# Designing a minibinder against a Pseudomonas alpha/beta hydrolase

A loop lysine, set between a proline and an arginine, marks one edge of this site on a Pseudomonas alpha/beta hydrolase. The rest is largely helical, mixing hydrophobic side chains with further arginines. All structures and outcomes here are computed rather than measured, with each effect inferred by comparing predicted interfaces.

Target sequence: MTLAWHLALLEPARVQALGALSVPFGGRPKRPAIEMMRTAYAGRFHYILYFQQPGLAEAELDADIGRSLRLLLGGLGGALLADKAADAKLFDGLTDLPLPAWCSPELFAVYARTFTGRGFYGALNWYRNFERNWQRTEPLAELQVRQPTLFLLGEHDPVGRFEAPTLARMAAKVPLLEQHLLPGCGHWLQSEDGPRVNTLLLDFLGRHYPAA

Starting binder, 76 residues: MKLKFVEEVTIPLSEYPGFAKAIAGINPDDDDFEELISDYLPLFYAAEDPNYVAEAVKLEVKDGIVYAKIKIYEIE

This is the structural model for those sequences.
Amino acid sequence: MTLAWHLALLEPARVQALGALSVPFGGRPKRPAIEMMRTAYAGRFHYILYFQQPGLAEAELDADIGRSLRLLLGGLGGALLADKAADAKLFDGLTDLPLPAWCSPELFAVYARTFTGRGFYGALNWYRNFERNWQRTEPLAELQVRQPTLFLLGEHDPVGRFEAPTLARMAAKVPLLEQHLLPGCGHWLQSEDGPRVNTLLLDFLGRHYPAA
Amino acid sequence: MKLKFVEEVTIPLSEYPGFAKAIAGINPDDDDFEELISDYLPLFYAAEDPNYVAEAVKLEVKDGIVYAKIKIYEIE
């Protein structure tokens, strides 16, 4: 659950509208997500489970920052959806890829600078906080996001497959939800089709912050 | 996302040993039971094939066995 979704629940008077890309909100599950995933994916690979042990995914991802970025940007579906043994690595079975057509050398340089020197530790820690976040959000368990909300998802985003149950529940937890599925887009919407994302965001904001 | 109905089946929850263990001791008539089914069952189906979503429609107890009637959808 992202910071934006939690802020809308904690401070409803301070958040007049919400926009979210790729990461849906389906409320708080009755069990921690990691516990449920370990049960369902016993004997199988799941990238979130792979990310849990400190140092494990870093060893793979930090070994070649450029290759890791190319595969995450252009090969995410193959990395996440491949049927692999539970002890597999994220990129097992994959070969290196060129940059996707939407990723200019300038944009790639930004990604590369972000991860060079630091590695993937910071990004991976996002996944390592799911249980703590679940514990801390118990007071929010039954709340709805009442603000007007724009949610965008790419047609080919593998997160759409993994989060399909969450996506199906989102309308019940977000009564003023406006959703768009962007044709031809994967996970990296803002980079893959920035003009369309910007148009949708500006139109939405114009409807809910008209004084500008 | 669009969901295309594929089929409706009835299965014993014992076919999911980890799932049956996760819900052990929870009253099947409890609203929390249905929410747990709704959280877990899609994960088991996504683990087999992430193109499908399962939704629990009805839970039945027969001779001490919990059965789930489920709808299966394909993600378009």

The starting binder meets the site mainly through helix 2. Each design is made from, and compared with, the best so far, called the template.

## Helix 2 and the target's helical face

With L43→F and E76→I, the binder's predicted grip is looser than before. L43 rests against the target's M36, while loop residue E76 has no lasting contact. The variant cannot be placed reliably. Phenylalanine may crowd M36, but the substitutions are not tested separately.

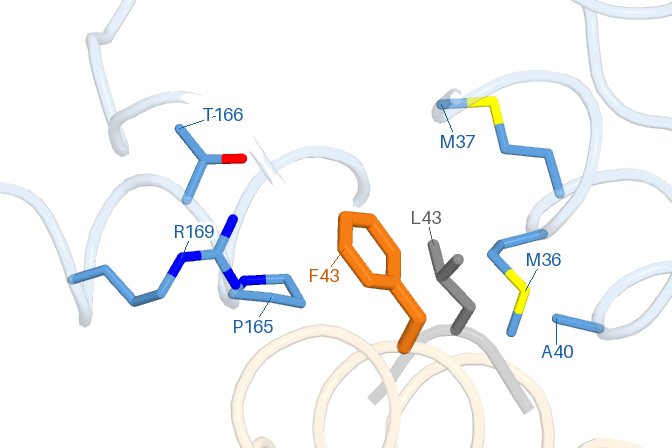
L43→F near the target's M36 and A40, with the old side chain gray, the new one orange and target residues blue. Throughout, dashed lines are the polar contacts of just the one model drawn; the text counts only contacts that most of the models share.

P42→A reduces predicted engagement. This helix 2 proline lies against the target's P165, and with alanine the binding position becomes uncertain. The ring may supply both nonpolar surface and a useful local shape.

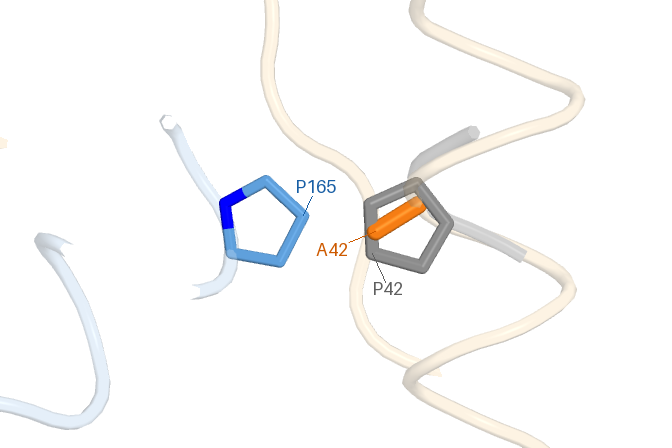
P42→A beside the target's P165.

The next design combines A46→V and A47→V, and a large impairment of binding is predicted. In the template, A46 grazes the target's Y41 and A47 sits against it. The variant finds no dependable pose, perhaps because branched valines suit a helix poorly and need more room.

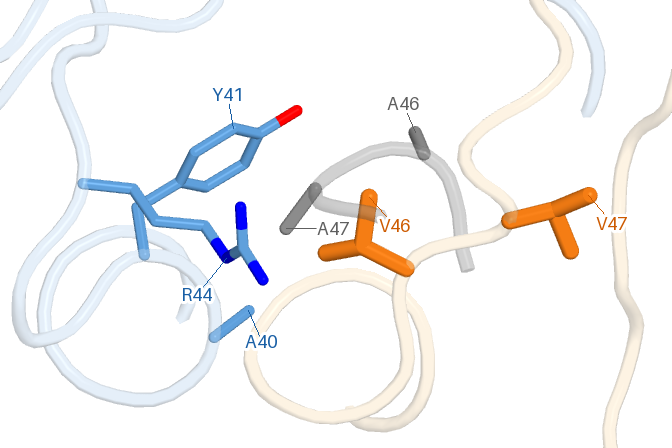
A46→V and A47→V, laid onto the earlier pose, near the target's A40, Y41 and R44.

G18→K with F44→I gives a tighter predicted grip. In helix 1, G18 only brushes the target's T39, whereas lysine hydrogen-bonds to the backbone of target A40, despite approaching the like-charged R44. In helix 2, isoleucine keeps phenylalanine's contact with A40 but gives up T39. The new bond may help, though neither substitution is isolated. Both enter the template.

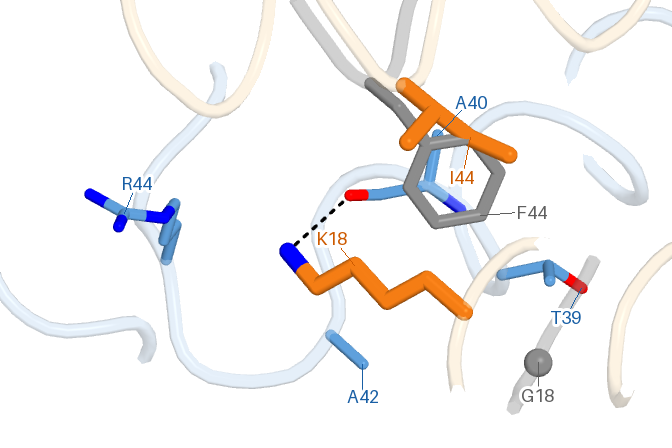
G18→K and F44→I with the target's T39, A40, A42 and R44.

Y40→W sharply reduces modelled engagement. This helix 2 tyrosine touches the target's R31, M36 and T39, and tryptophan loses R31. The binder's K18 is no longer close to target R44, but that relief does not compensate. Tyrosine's narrower, hydroxyl-tipped ring probably fits better beside R31.

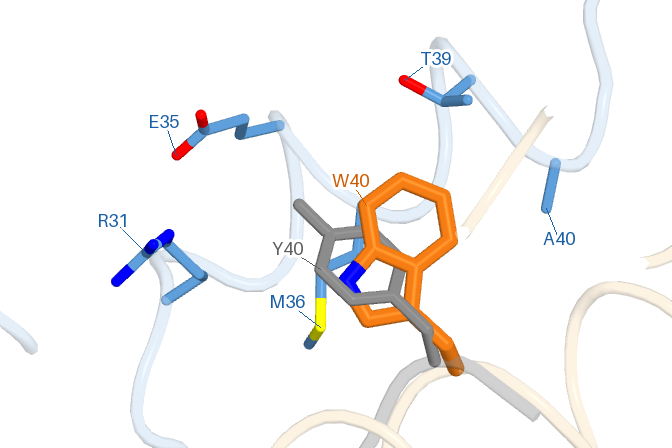
Y40→W among the target's R31, M36 and T39.

## Around the target's K30

The binder next takes E35→L in helix 2, and binding is predicted to suffer. Leucine still touches the target's K30 but cannot form glutamate's salt bridge. Removing a like-charge approach to target E142 and gaining a contact between binder V53 and target A164 apparently count for less.

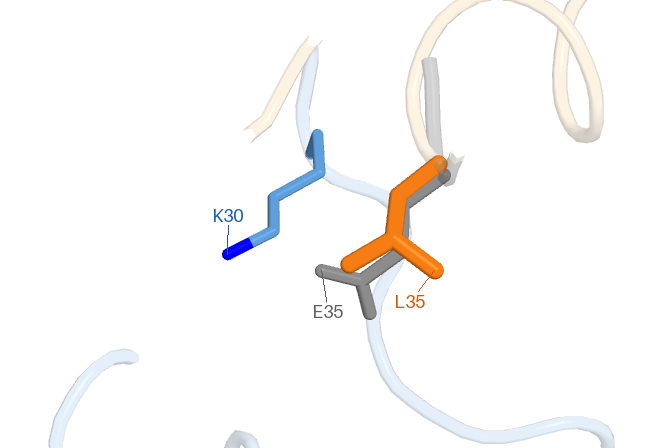
E35→L beside the target's K30.

With D32→E, L36→D and N51→Y, the computed grip is far looser. In the template, D32 forms a salt bridge with the target's K30, L36 lies along K30 and R31, and loop residue N51 hydrogen-bonds to R161. The variant has no reliable placement. Losing leucine's nonpolar surface is one possible cause among the three changes.

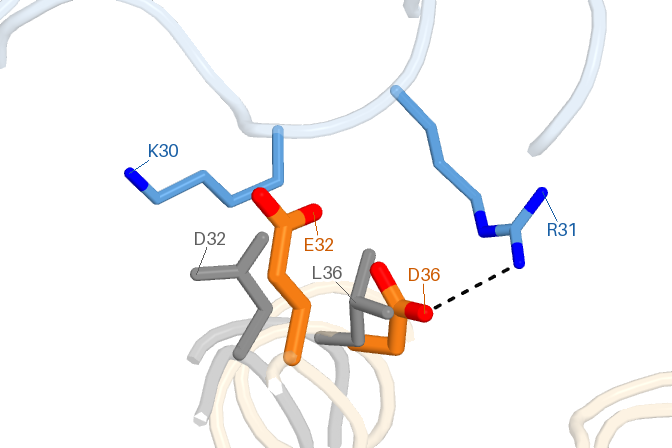
D32→E and L36→D near the target's K30 and R31.

D32→Q alone lowers predicted engagement. Neutral glutamine loses the salt bridge to the target's K30 and makes no persistent contact, and binder L36 also parts from that lysine. This suggests that the negative charge helps seat this stretch of helix 2.

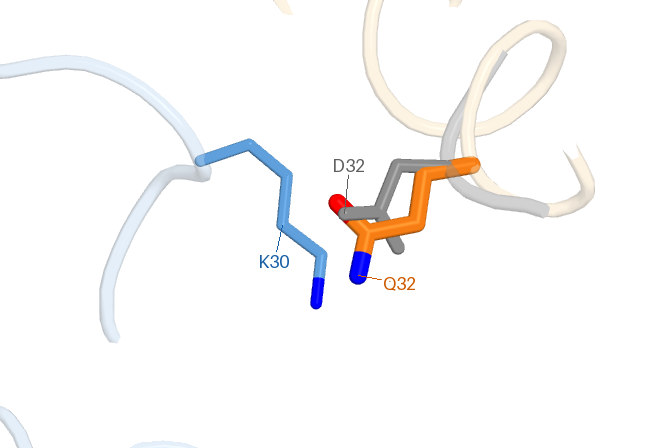
D32→Q beside the target's K30.

## Across the site, from R161 to R31

The substitution A46→H is predicted to enhance binding. Where alanine only skims the target's Y41, histidine lies against R161 and P165 and hydrogen-bonds to the R161 backbone. Binder L43 and A47 also gain contact with target A40, and V53 with A164. A flat, polar ring seems to reach surface that alanine or valine cannot. H46 joins the template.

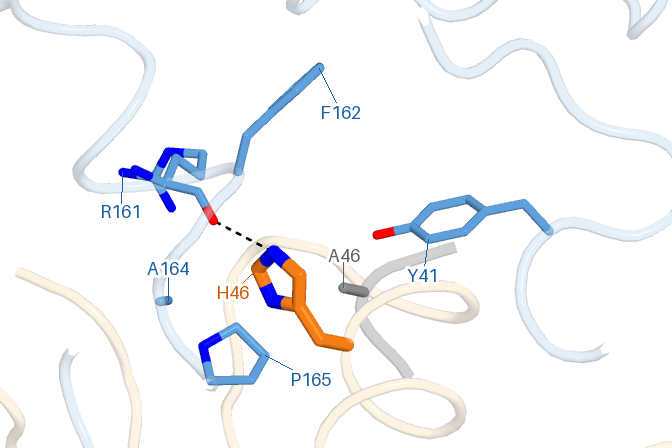
A46→H near the target's Y41, R161 and P165.

Combining L36→Y, D39→Y and L43→F leaves the predicted grip much looser, with no trustworthy pose. In the template, L36 meets the target's K30 and R31, and L43 meets M36, M37 and A40. D39 touches target P29 and M36, hydrogen-bonds to the K30 backbone and forms a salt bridge with R169. Losing that acid or crowding the helix face with rings could each be responsible.

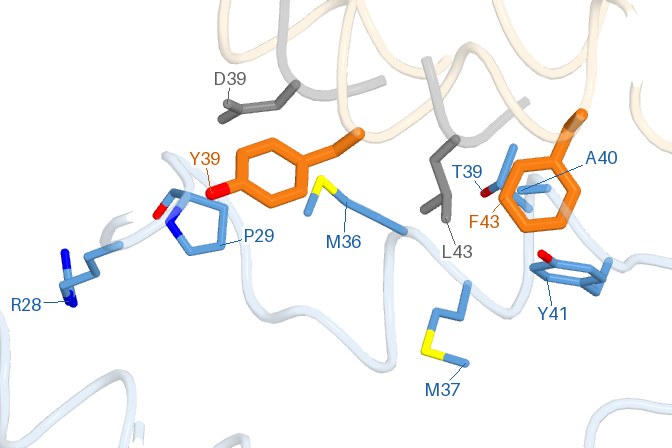
D39→Y and L43→F, laid onto the earlier pose, near the target's P29, M36 and A40.

I26→V improves computed engagement and is carried forward. Both side chains at this loop position only graze the target's R31, so the contacts do not explain the gain.

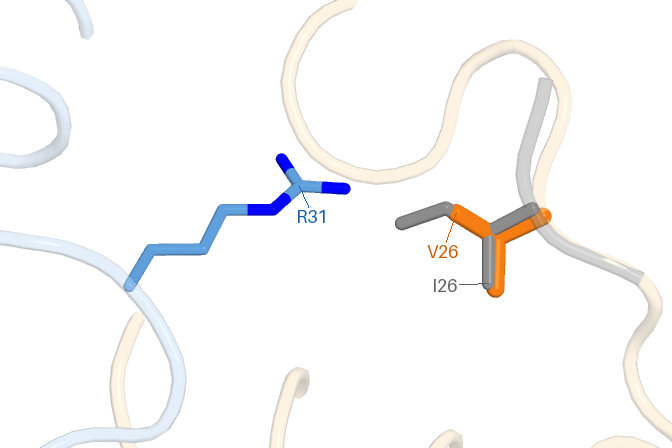
I26→V near the target's R31.

After P50→M, severely impaired binding is expected. The loop proline scarcely reaches the target's R161, yet methionine leaves the pose unresolved. Proline's rigidity may hold the loop after helix 2 in shape.

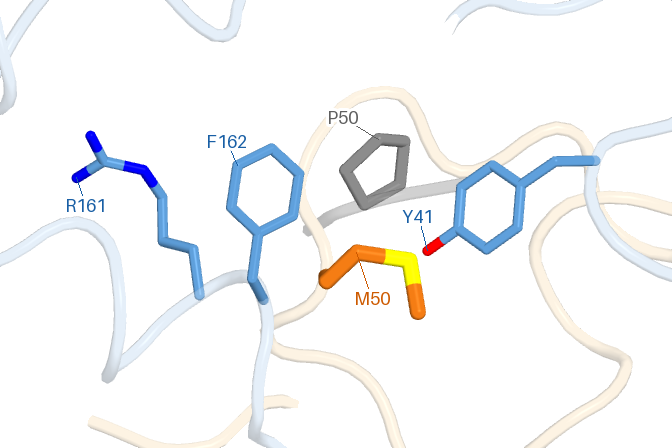
P50→M near the target's Y41, R161 and F162.

## The charged edges of the site

With F19→M, G25→D and E35→D, the predicted grip tightens. Position 19 in helix 1 has no stable target contact before or after. In the loop, D25 forms a salt bridge to the target's R31, which glycine does not engage. D35 keeps the K30 salt bridge without glutamate's approach to target E142.

Elsewhere, binder K18 trades side-chain contact with target A40 for a hydrogen bond to the A42 backbone, and L36 gains contact with K30. Binder S38 loses its backbone hydrogen bond to target R169, and P42 leaves P165. Better charge matching is a plausible explanation, but no substitution is isolated. All three enter the template.

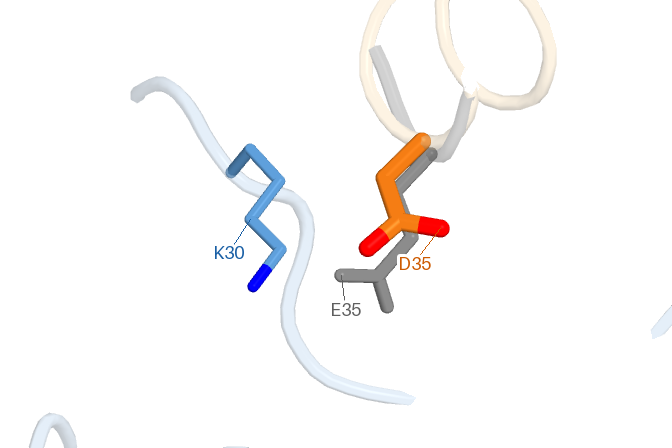
E35→D beside the target's K30.

D35→G greatly reduces predicted engagement. Glycine hardly reaches the target's K30 and loses the salt bridge. The bridges from binder D25 to target R31 and binder E48 to target R44 also vanish, although P42 regains P165. As with leucine, removing the acid appears costly, and glycine may also loosen the helix.

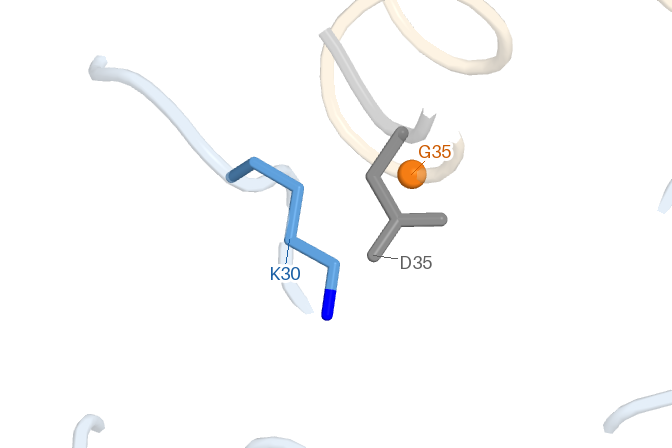
D35→G beside the target's K30.

The binder is changed by A47→D, and a large loss of binding is predicted. Alanine touches the target's A40 and Y41, and its backbone hydrogen-bonds to R44. Aspartate keeps Y41 and forms a salt bridge with R44, but loses the A40 contact and the backbone bond, while binder E48 loses its own R44 bridge. Nonpolar contacts gained elsewhere do not compensate. The acid seems to displace an existing pairing from a spot better suited to a small, neutral residue.

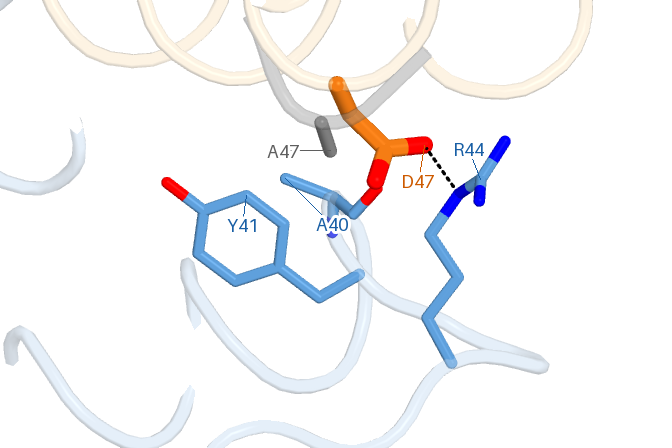
A47→D near the target's A40, Y41 and R44.

## What the site favors

The best design overall carries G18→K, F19→M, G25→D, I26→V, E35→D, F44→I and A46→H. Its interface is confidently modelled, and its predicted binding is far better than that of the starting binder.

Final binder: MKLKFVEEVTIPLSEYPKMAKAIADVNPDDDDFEDLISDYLPLIYHAEDPNYVAEAVKLEVKDGIVYAKIKIYEIE

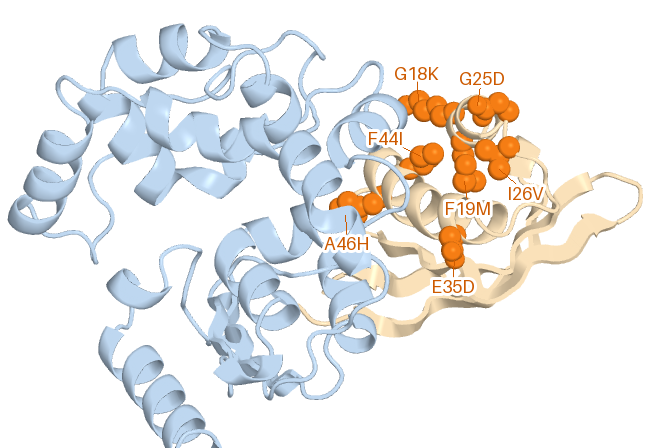
The final complex, with the target pale blue, the binder pale orange and side chains that differ from the start as orange spheres.

The predictions favor acids facing the target's basic residues. The clearest evidence is for binder positions 32 and 35 against K30. D25 with R31, D39 with R169 and E48 with R44 extend the pattern, though none is tested alone.

Between these charges, the models favor binder Y40 against the target's R31, M36 and T39, with aliphatic L36, L43 and I44 around it and a small alanine at 47. H46 and K18 add hydrogen bonds to the target's backbone, at R161 and at A40 and A42 respectively. The prolines at 42 and 50 appear worth keeping.

The predictions argue against neutralizing the acids beside the target's K30, placing tryptophan at binder position 40, or putting an acid at 47. Phenylalanine at 43 and valines at 46 and 47 also look unpromising, although that evidence comes only from combined substitutions.